The target was methylated-DNA--[protein]-cysteine S-methyltransferase.

Target sequence: MAEIEHRYHIFETAGGYCGIAWSSRGISRFQLPTRSADATERNLRRRDPTAQPADPTPEISQAIAAAKRYFNGEKIDFSDFRLDLEGQEDFFRQIYDALRRVGWGHTTTYGTLAKELGAGPQAARDVGQAMAKNPVPLIIPCHRVLAAGGKVGGFSAPGGATAKVHMLELEGVRLAPPEPAQQSLLL

Starting minibinder sequence: DDEIYDLVAEIMVFVYYYFDEEEAKNILGFDFLEFMGAKDKKERKRLHRELKKKLKKKIEEKEKQ

Modelled complex:
């Protein structure tokens, strides 16, 4: 019986060490940068313990090159990369599809996404879960989802709120500073 | 009220980013139900802040492990 094999690769960007995982269907996971290749690899493998290291395919090499350019501050459109979201619930996939339409330098809010996808308390809960469990941050741009009033809110993406703020600044999005340091963008 | 959607989603992000499904269910207990049942916007914001503080403490405890 054949299983879908997941592969991964760790690579350096100007933002630090990123990870990418894929299957024959497309990109299945992205790990936002850390300062350590070993830490990035541990984080990626924790989320996908069956993935095996491999050299990138031509398609994956294109995504890696795009990520490197993004962290150098270039405007990049990730919308055409194939994703393998087979492990995601249908409603999460709907949220991710909507989010992928939020382009470089633009933002939306949790409430706007919830209203677009069904409104009501369950939709808001599902949006929050989908953001927390986003398997492919950057390419599914959860960093572009803000709390009301243009605030970062709590943390919203893997890699923490510091990474989110940095990514938004790369995209030219001006953010208000967090209200007192006690609000920490991590919480 | 669009504010409630933002507040609920933010709590879910905190919970599900740091905790697995079983831990999340335990954390989303009485305090979350109290927040959802707030009588007005002022109380809702207060309960939201209190819930976030408790989540921050639990996250700090988990990260020490």
């Amino acid at each position: 019986m054949a299983e879908i094999e997941h592969r991964y690769h760790i690579f350096e960007t100007a933002g630090g060490y990123c990870g990418i995982a894929w299957s024959s269907r497309g990109i299945s996971r992205f790990q936002l940068p850390t300062r350590s290749a070993d830490a990035t690899e541990r984080n990626l493998r924790r989320r996908d313990p069956t993935a095996q290291p491999a050299d990138p395919t031509p398609e994956i090499s294109q995504a890696i090159a795009a990520a490197k350019r993004y962290f150098n501050g270039e405007k990049i459109d990730f919308s055409d990369f194939r994703l393998d979201l087979e492990g995601q619930e249908d409603f999460f996939r709907q949220i991710y599809d909507a989010l992928r339409r939020v382009g470089w330098g633009h933002t939306t809010t949790y409430g706007t996404l919830a209203k677009e996808l069904g409104a009501g308390p369950q939709a808001a809960r599902d949006v929050g879960q989908a953001m927390a469990k986003n398997p492919v941050p950057l390419i599914i741009p959860c960093h572009r989802v803000l709390a009301a009033g243009g605030k970062v809110g709590g943390f919203s993406a893997p890699g923490g709120a510091t990474a989110k703020v940095h990514m938004l600044e790369l995209e030219g999005v001006r953010l208000a500073p967090p209200e007192p340091a006690q609000q920490s963008l991590l919480l | 009220d669009d504010e409630i959607y933002d507040l609920v989603a933010e709590i879910m992000v905190f919970v599900y980013y740091y905790f697995d499904e079983e831990e999340a269910k335990n954390i989303l207990g009485f305090d979350f139900l109290e927040f959802m049942g707030a009588k007005d916007k002022k109380e809702r914001k207060r309960l939201h802040r209190e819930l976030k503080k408790k989540l921050k403490k639990k996250i700090e405890e988990k990260e020490k492990q």

All structures, and all verdicts on whether a mutation helped or hurt binding, were computed rather than measured.

## Design 1: positions 9 and 13

A9G with V13M was far superior to the start by the score and became the running best. Both positions lie on the binder's first helix. V13 had reached only target Y110 and G128, whereas methionine also extended to M131, A132 and the G154–S156 loop. G9 gave up alanine's packing against target Y110 and merely grazed the surface. Filling the space between target helix and loop probably helped, though neither mutation was tested alone.

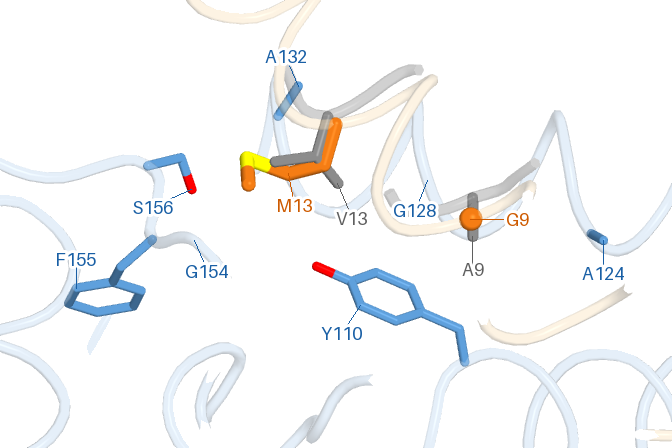
V13M and A9G near target Y110, G128 and F155, with old side chains gray, new ones orange and target residues blue. The close-ups each come from a single predicted structure, whose polar contacts are dashed; only those that persist from model to model count as bonds in the text.

## Design 2: positions 6 and 13

D6F and M13T made a far inferior design by the score. It could not be placed reliably on the target, so only the old contacts offered clues. Phenylalanine cannot reproduce D6's hydrogen bonds to target T109 and the G111 backbone, and threonine was probably too short to match methionine's reach.

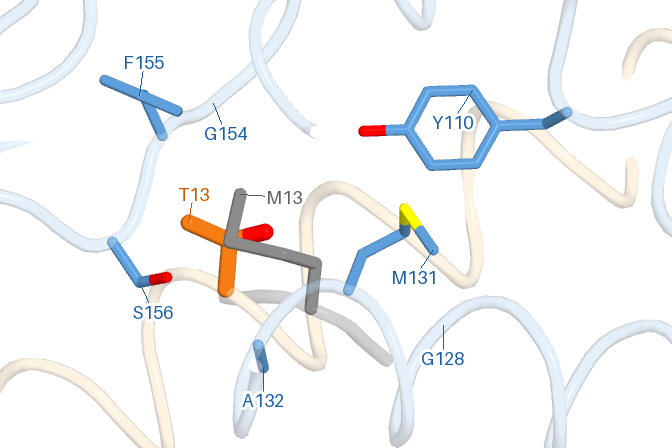
M13T beside target Y110, M131 and F155.

## Design 3: positions 9, 17 and 28

By the score, G9A, Y17F and L28F together were far inferior to the running best, and the binding geometry was uncertain. They restored a methyl near target Y110, removed the hydroxyl from a ring lying against target A132 and S156, and enlarged a second-helix residue with no stable target contact. Their effects could not be separated.

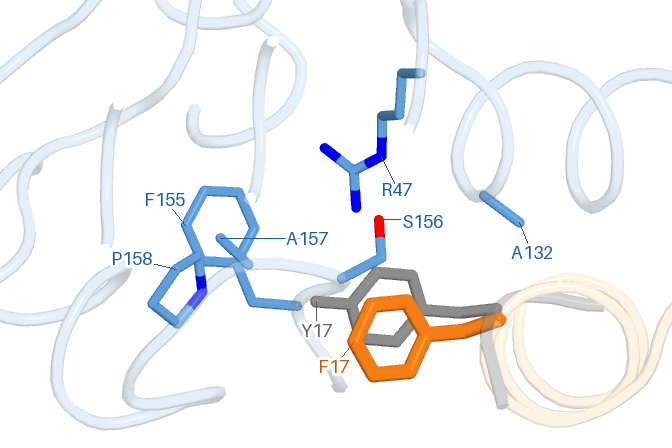
Y17F near target A132, S156 and A157.

## Design 4: positions 10 and 13

Pairing E10M with M13L proved far inferior by the score, with no dependable model of the complex. Binder E10 had rested on target Y110 and hydrogen-bonded to the G154 backbone. Methionine would be a poor partner for that bond, while branched leucine may have fitted position 13 less well than a flexible chain.

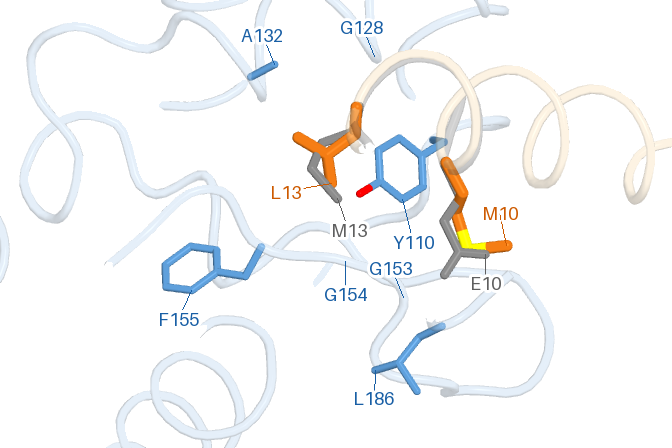
M13L and E10M with target Y110, G153 and G154.

## Design 5: positions 5, 16 and 32

The combination of Y5K, Y16H and F32M was far inferior by the score. Y5 had spread across target K115, G120 and A124, but lysine kept only A124 and put a positive charge near K115. H16 still met target Q129, and M32, like F32, only brushed target R125. Losing the ring at position 5 was the likeliest cost, although binder Y17 also slipped off target A132.

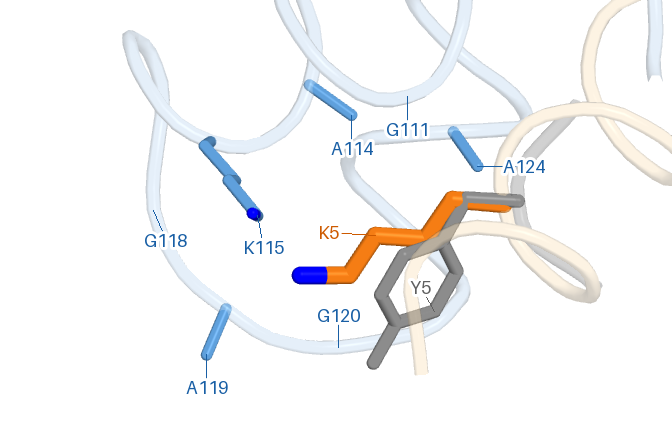
Y5K beside target K115, G120 and A124.

## Design 6: positions 13 and 56

M13I plus K56R came out inferior by the score. Isoleucine retained methionine's partners except target G128, and R56, on the fourth helix, skimmed target S184 and L187. Binder Y5 gained packing, but D6 lost its hydrogen bonds to target T109 and G111, and binder D2 stopped packing against target K115. Those losses may have outweighed the gain.

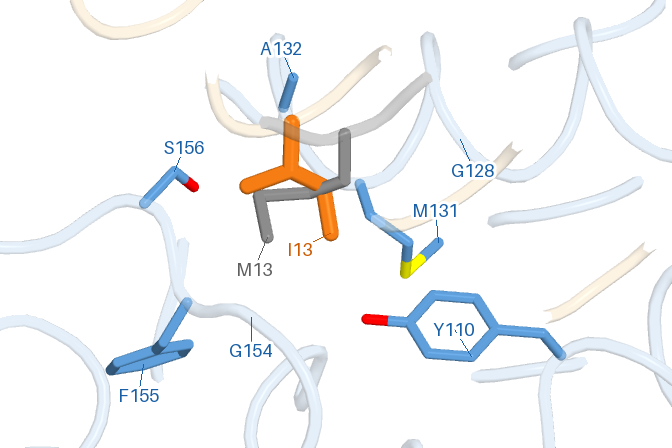
M13I among target Y110, G128 and M131.

## Design 7: positions 5, 13 and 17

With Y5D, M13V and Y17K, the binder was far inferior by the score and had no convincing placement. Two tyrosines that had lain against the target became charged residues, and position 13 was shortened. Together these changes plausibly stripped too much packing surface from the first helix.

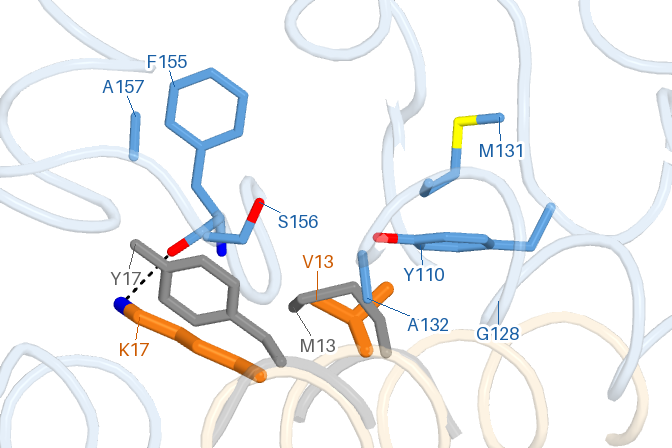
M13V and Y17K near target Y110, A132 and S156.

## Design 8: positions 13 and 14

M13H and F14K were superior by the score, and both passed into the running best. Histidine kept methionine's packing partners apart from target S156 and added a hydrogen bond to Y110. A polar ring seems well suited to a site lined by a tyrosine and loop backbone. K14 lay against target G154 just as phenylalanine had, so histidine offered the clearer explanation, without being isolated.

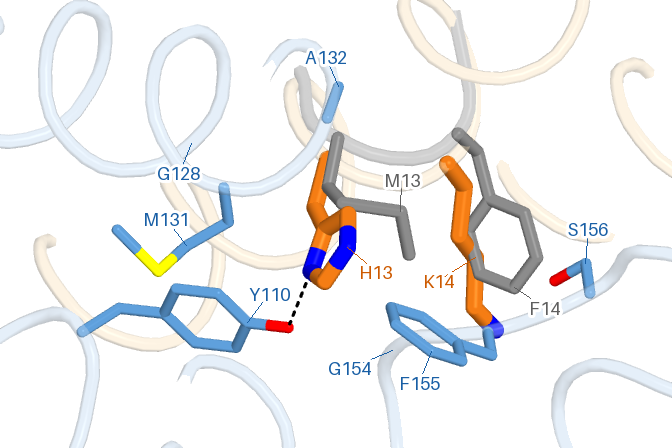
M13H and F14K with target Y110, G154 and F155.

## Design 9: positions 21 and 35

The design carrying E21D and F35M was inferior by the score to the new running best. The shorter acid on the second helix preserved the salt bridge to target K133, and binder position 35 had no persistent target contact before or after. Binder H13 even gained a hydrogen bond to the target G154 backbone. The contacts did not explain the decline.

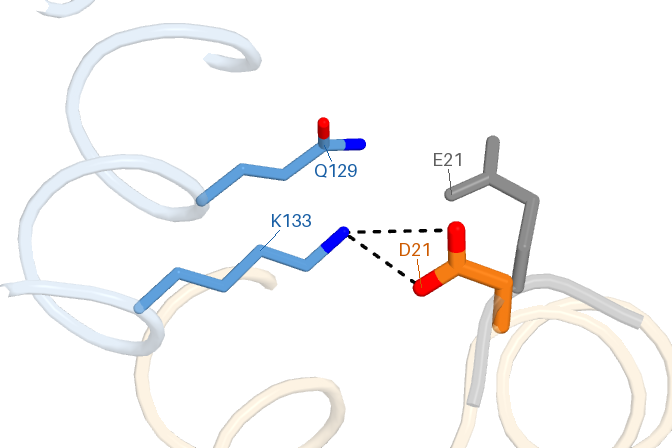
E21D beside target Q129 and K133.

## Design 10: positions 8, 21 and 44

V8I, E21D and R44M yielded a superior design by the score, and all three were carried forward. Isoleucine kept valine's contacts with target A124 and R125 and, with its extra carbon, reached P121. D21 maintained the salt bridge to target K133, while position 44 still made no lasting contact. The added nonpolar packing was a plausible cause, but the other mutations may have contributed.

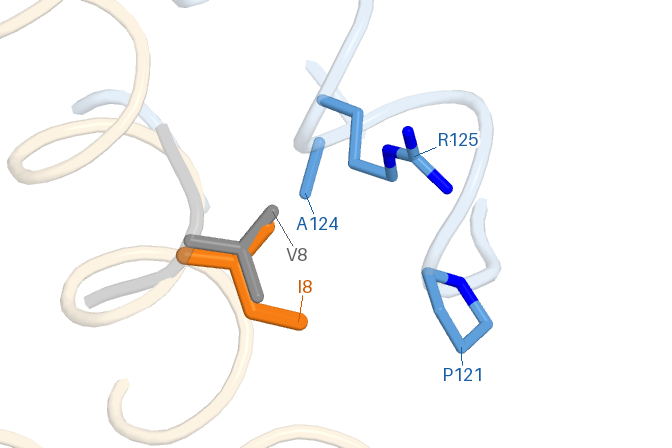
V8I against target P121, A124 and R125.

## Design 11: positions 2, 6 and 13

Introducing D2E, D6S and H13M left the binder inferior by the score. In the running best, H13 hydrogen-bonded to target Y110 and the backbone of G154 and F155; methionine preserved the packing but none of those bonds. S6 held the target G111 backbone but released T109. E2 picked up that threonine while giving up the salt bridge to target K115. The net loss of polar contacts probably mattered.

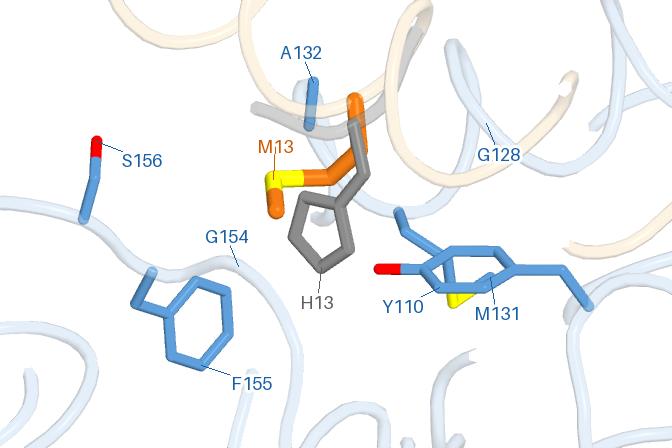
H13M near target Y110, G154 and F155.

## Design 12: positions 8, 10 and 17

By the score, I8V with E10I and Y17N was far inferior. V8 no longer reached target P121, and I10 lost target G153. Y17 had covered target F155 through A157 and hydrogen-bonded to the A157 backbone. Asparagine formed new bonds to S156 and the F155 backbone but packed only against S156. Binder D6 also lost its bond to target T109. The new contacts apparently could not repay these losses.

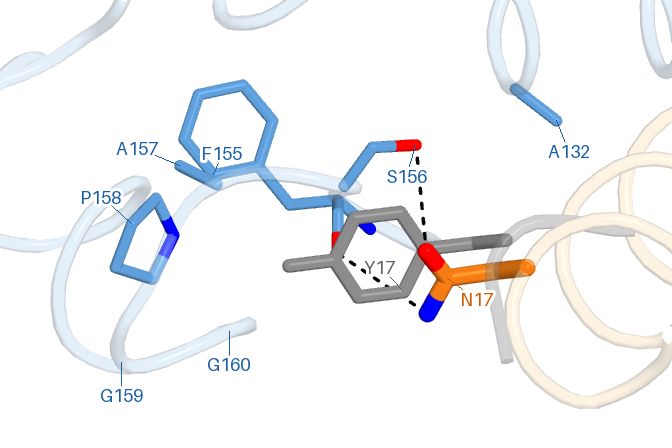
Y17N along target F155, S156 and A157.

## Design 13: positions 2, 9 and 13

D2E, G9A and H13V were together inferior by the score. Valine touched only target Y110 and G128, forfeiting histidine's hydrogen bonds and its reach to the loop. E2 lacked the salt bridge to target K115. A9 regained packing on target Y110 as binder E10 lost it, and binder D6 let go of target T109. The thinner contact at position 13 was one likely cause.

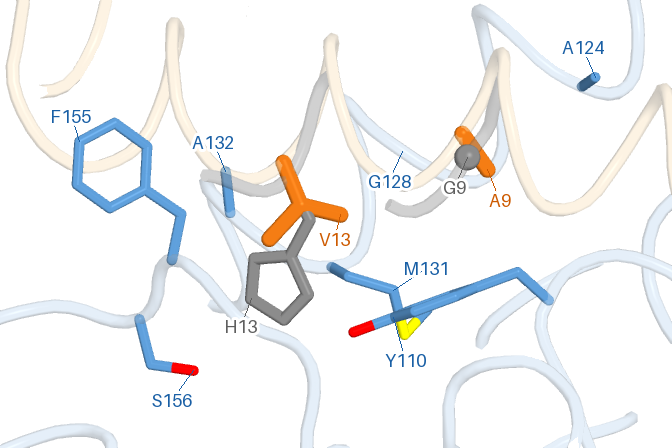
H13V and G9A beside target Y110, G128 and M131.

## Design 14: positions 6 and 13

D6S with H13M was far inferior by the score. Again the hydrogen bonds from H13 disappeared, along with D6's bond to target T109. Binder D2, though unmutated, traded its salt bridge with target K115 for bonds to T109 and T112. Design 11 differed only by D2E and fell less, suggesting that glutamate softened the loss in this background.

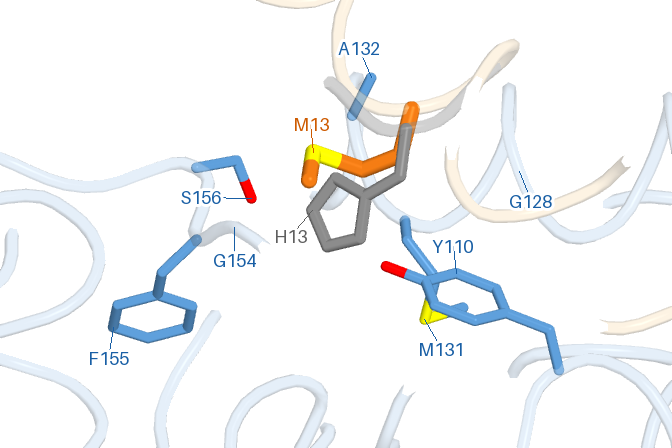
H13M among target Y110, M131 and G154.

## Design 15: positions 13 and 32

Combining H13M with F32W gave a far inferior result by the score. Tryptophan, on the third helix, met target R125 as phenylalanine had, while binder E10 lost target Y110. Methionine once more kept the packing without the hydrogen bonds. With D6 intact this time, the case for histidine grew, although a cost from the bulkier tryptophan could not be excluded.

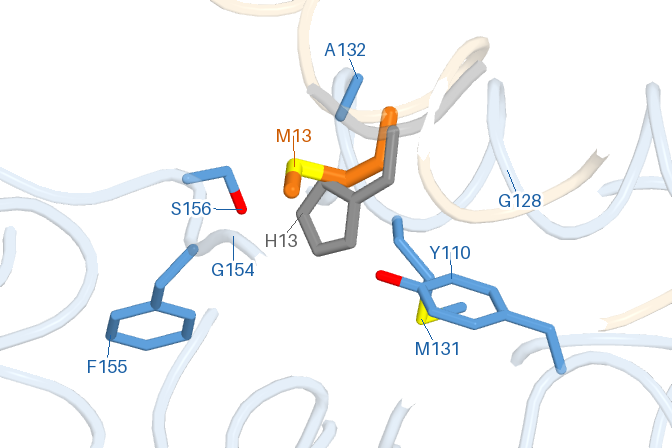
H13M with target Y110, A132 and F155.

## The final design

Design 10 was the overall best, far superior to the start by the score. It carried V8I, A9G, V13H, F14K, E21D and R44M, and its interface was predicted with confidence.

Final sequence: DDEIYDLIGEIMHKVYYYFDDEEAKNILGFDFLEFMGAKDKKEMKRLHRELKKKLKKKIEEKEKQ

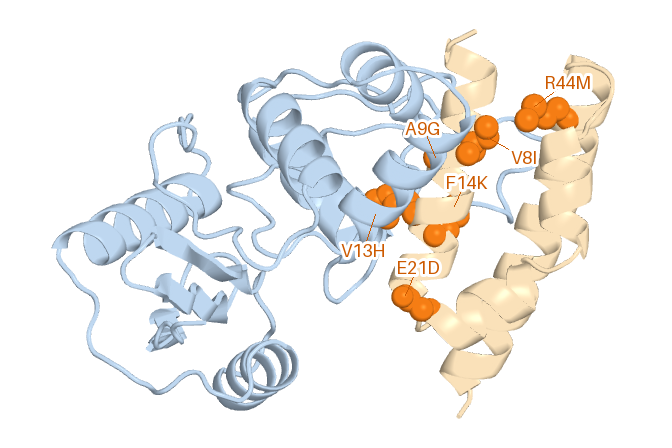
The final complex, with the target pale blue, the binder pale orange and side chains that differ from the start as orange spheres.

## What this target wants

The predictions favored an interface carried by the binder's first helix. At position 13 they favored histidine, which packed between the target's G128–A132 helical stretch and its G154–F155 loop while hydrogen-bonding to that loop and Y110. Around it, the best binder had glycine at 9, isoleucine at 8 reaching target P121, and tyrosines at 5 and 17 for broad packing. Acids completed the pattern: binder D2 and D21 paired with target K115 and K133, binder D6 bonded to target T109 and G111, and binder E10 lay against target Y110.

Designs fared worse when they replaced either tyrosine, removed the acid at 6 or 10, put a branched residue at 13, or exchanged its histidine for methionine. Because mutations always came in groups, these preferences are inferences, but they point toward keeping packing and hydrogen bonds together and avoiding trades of one for the other.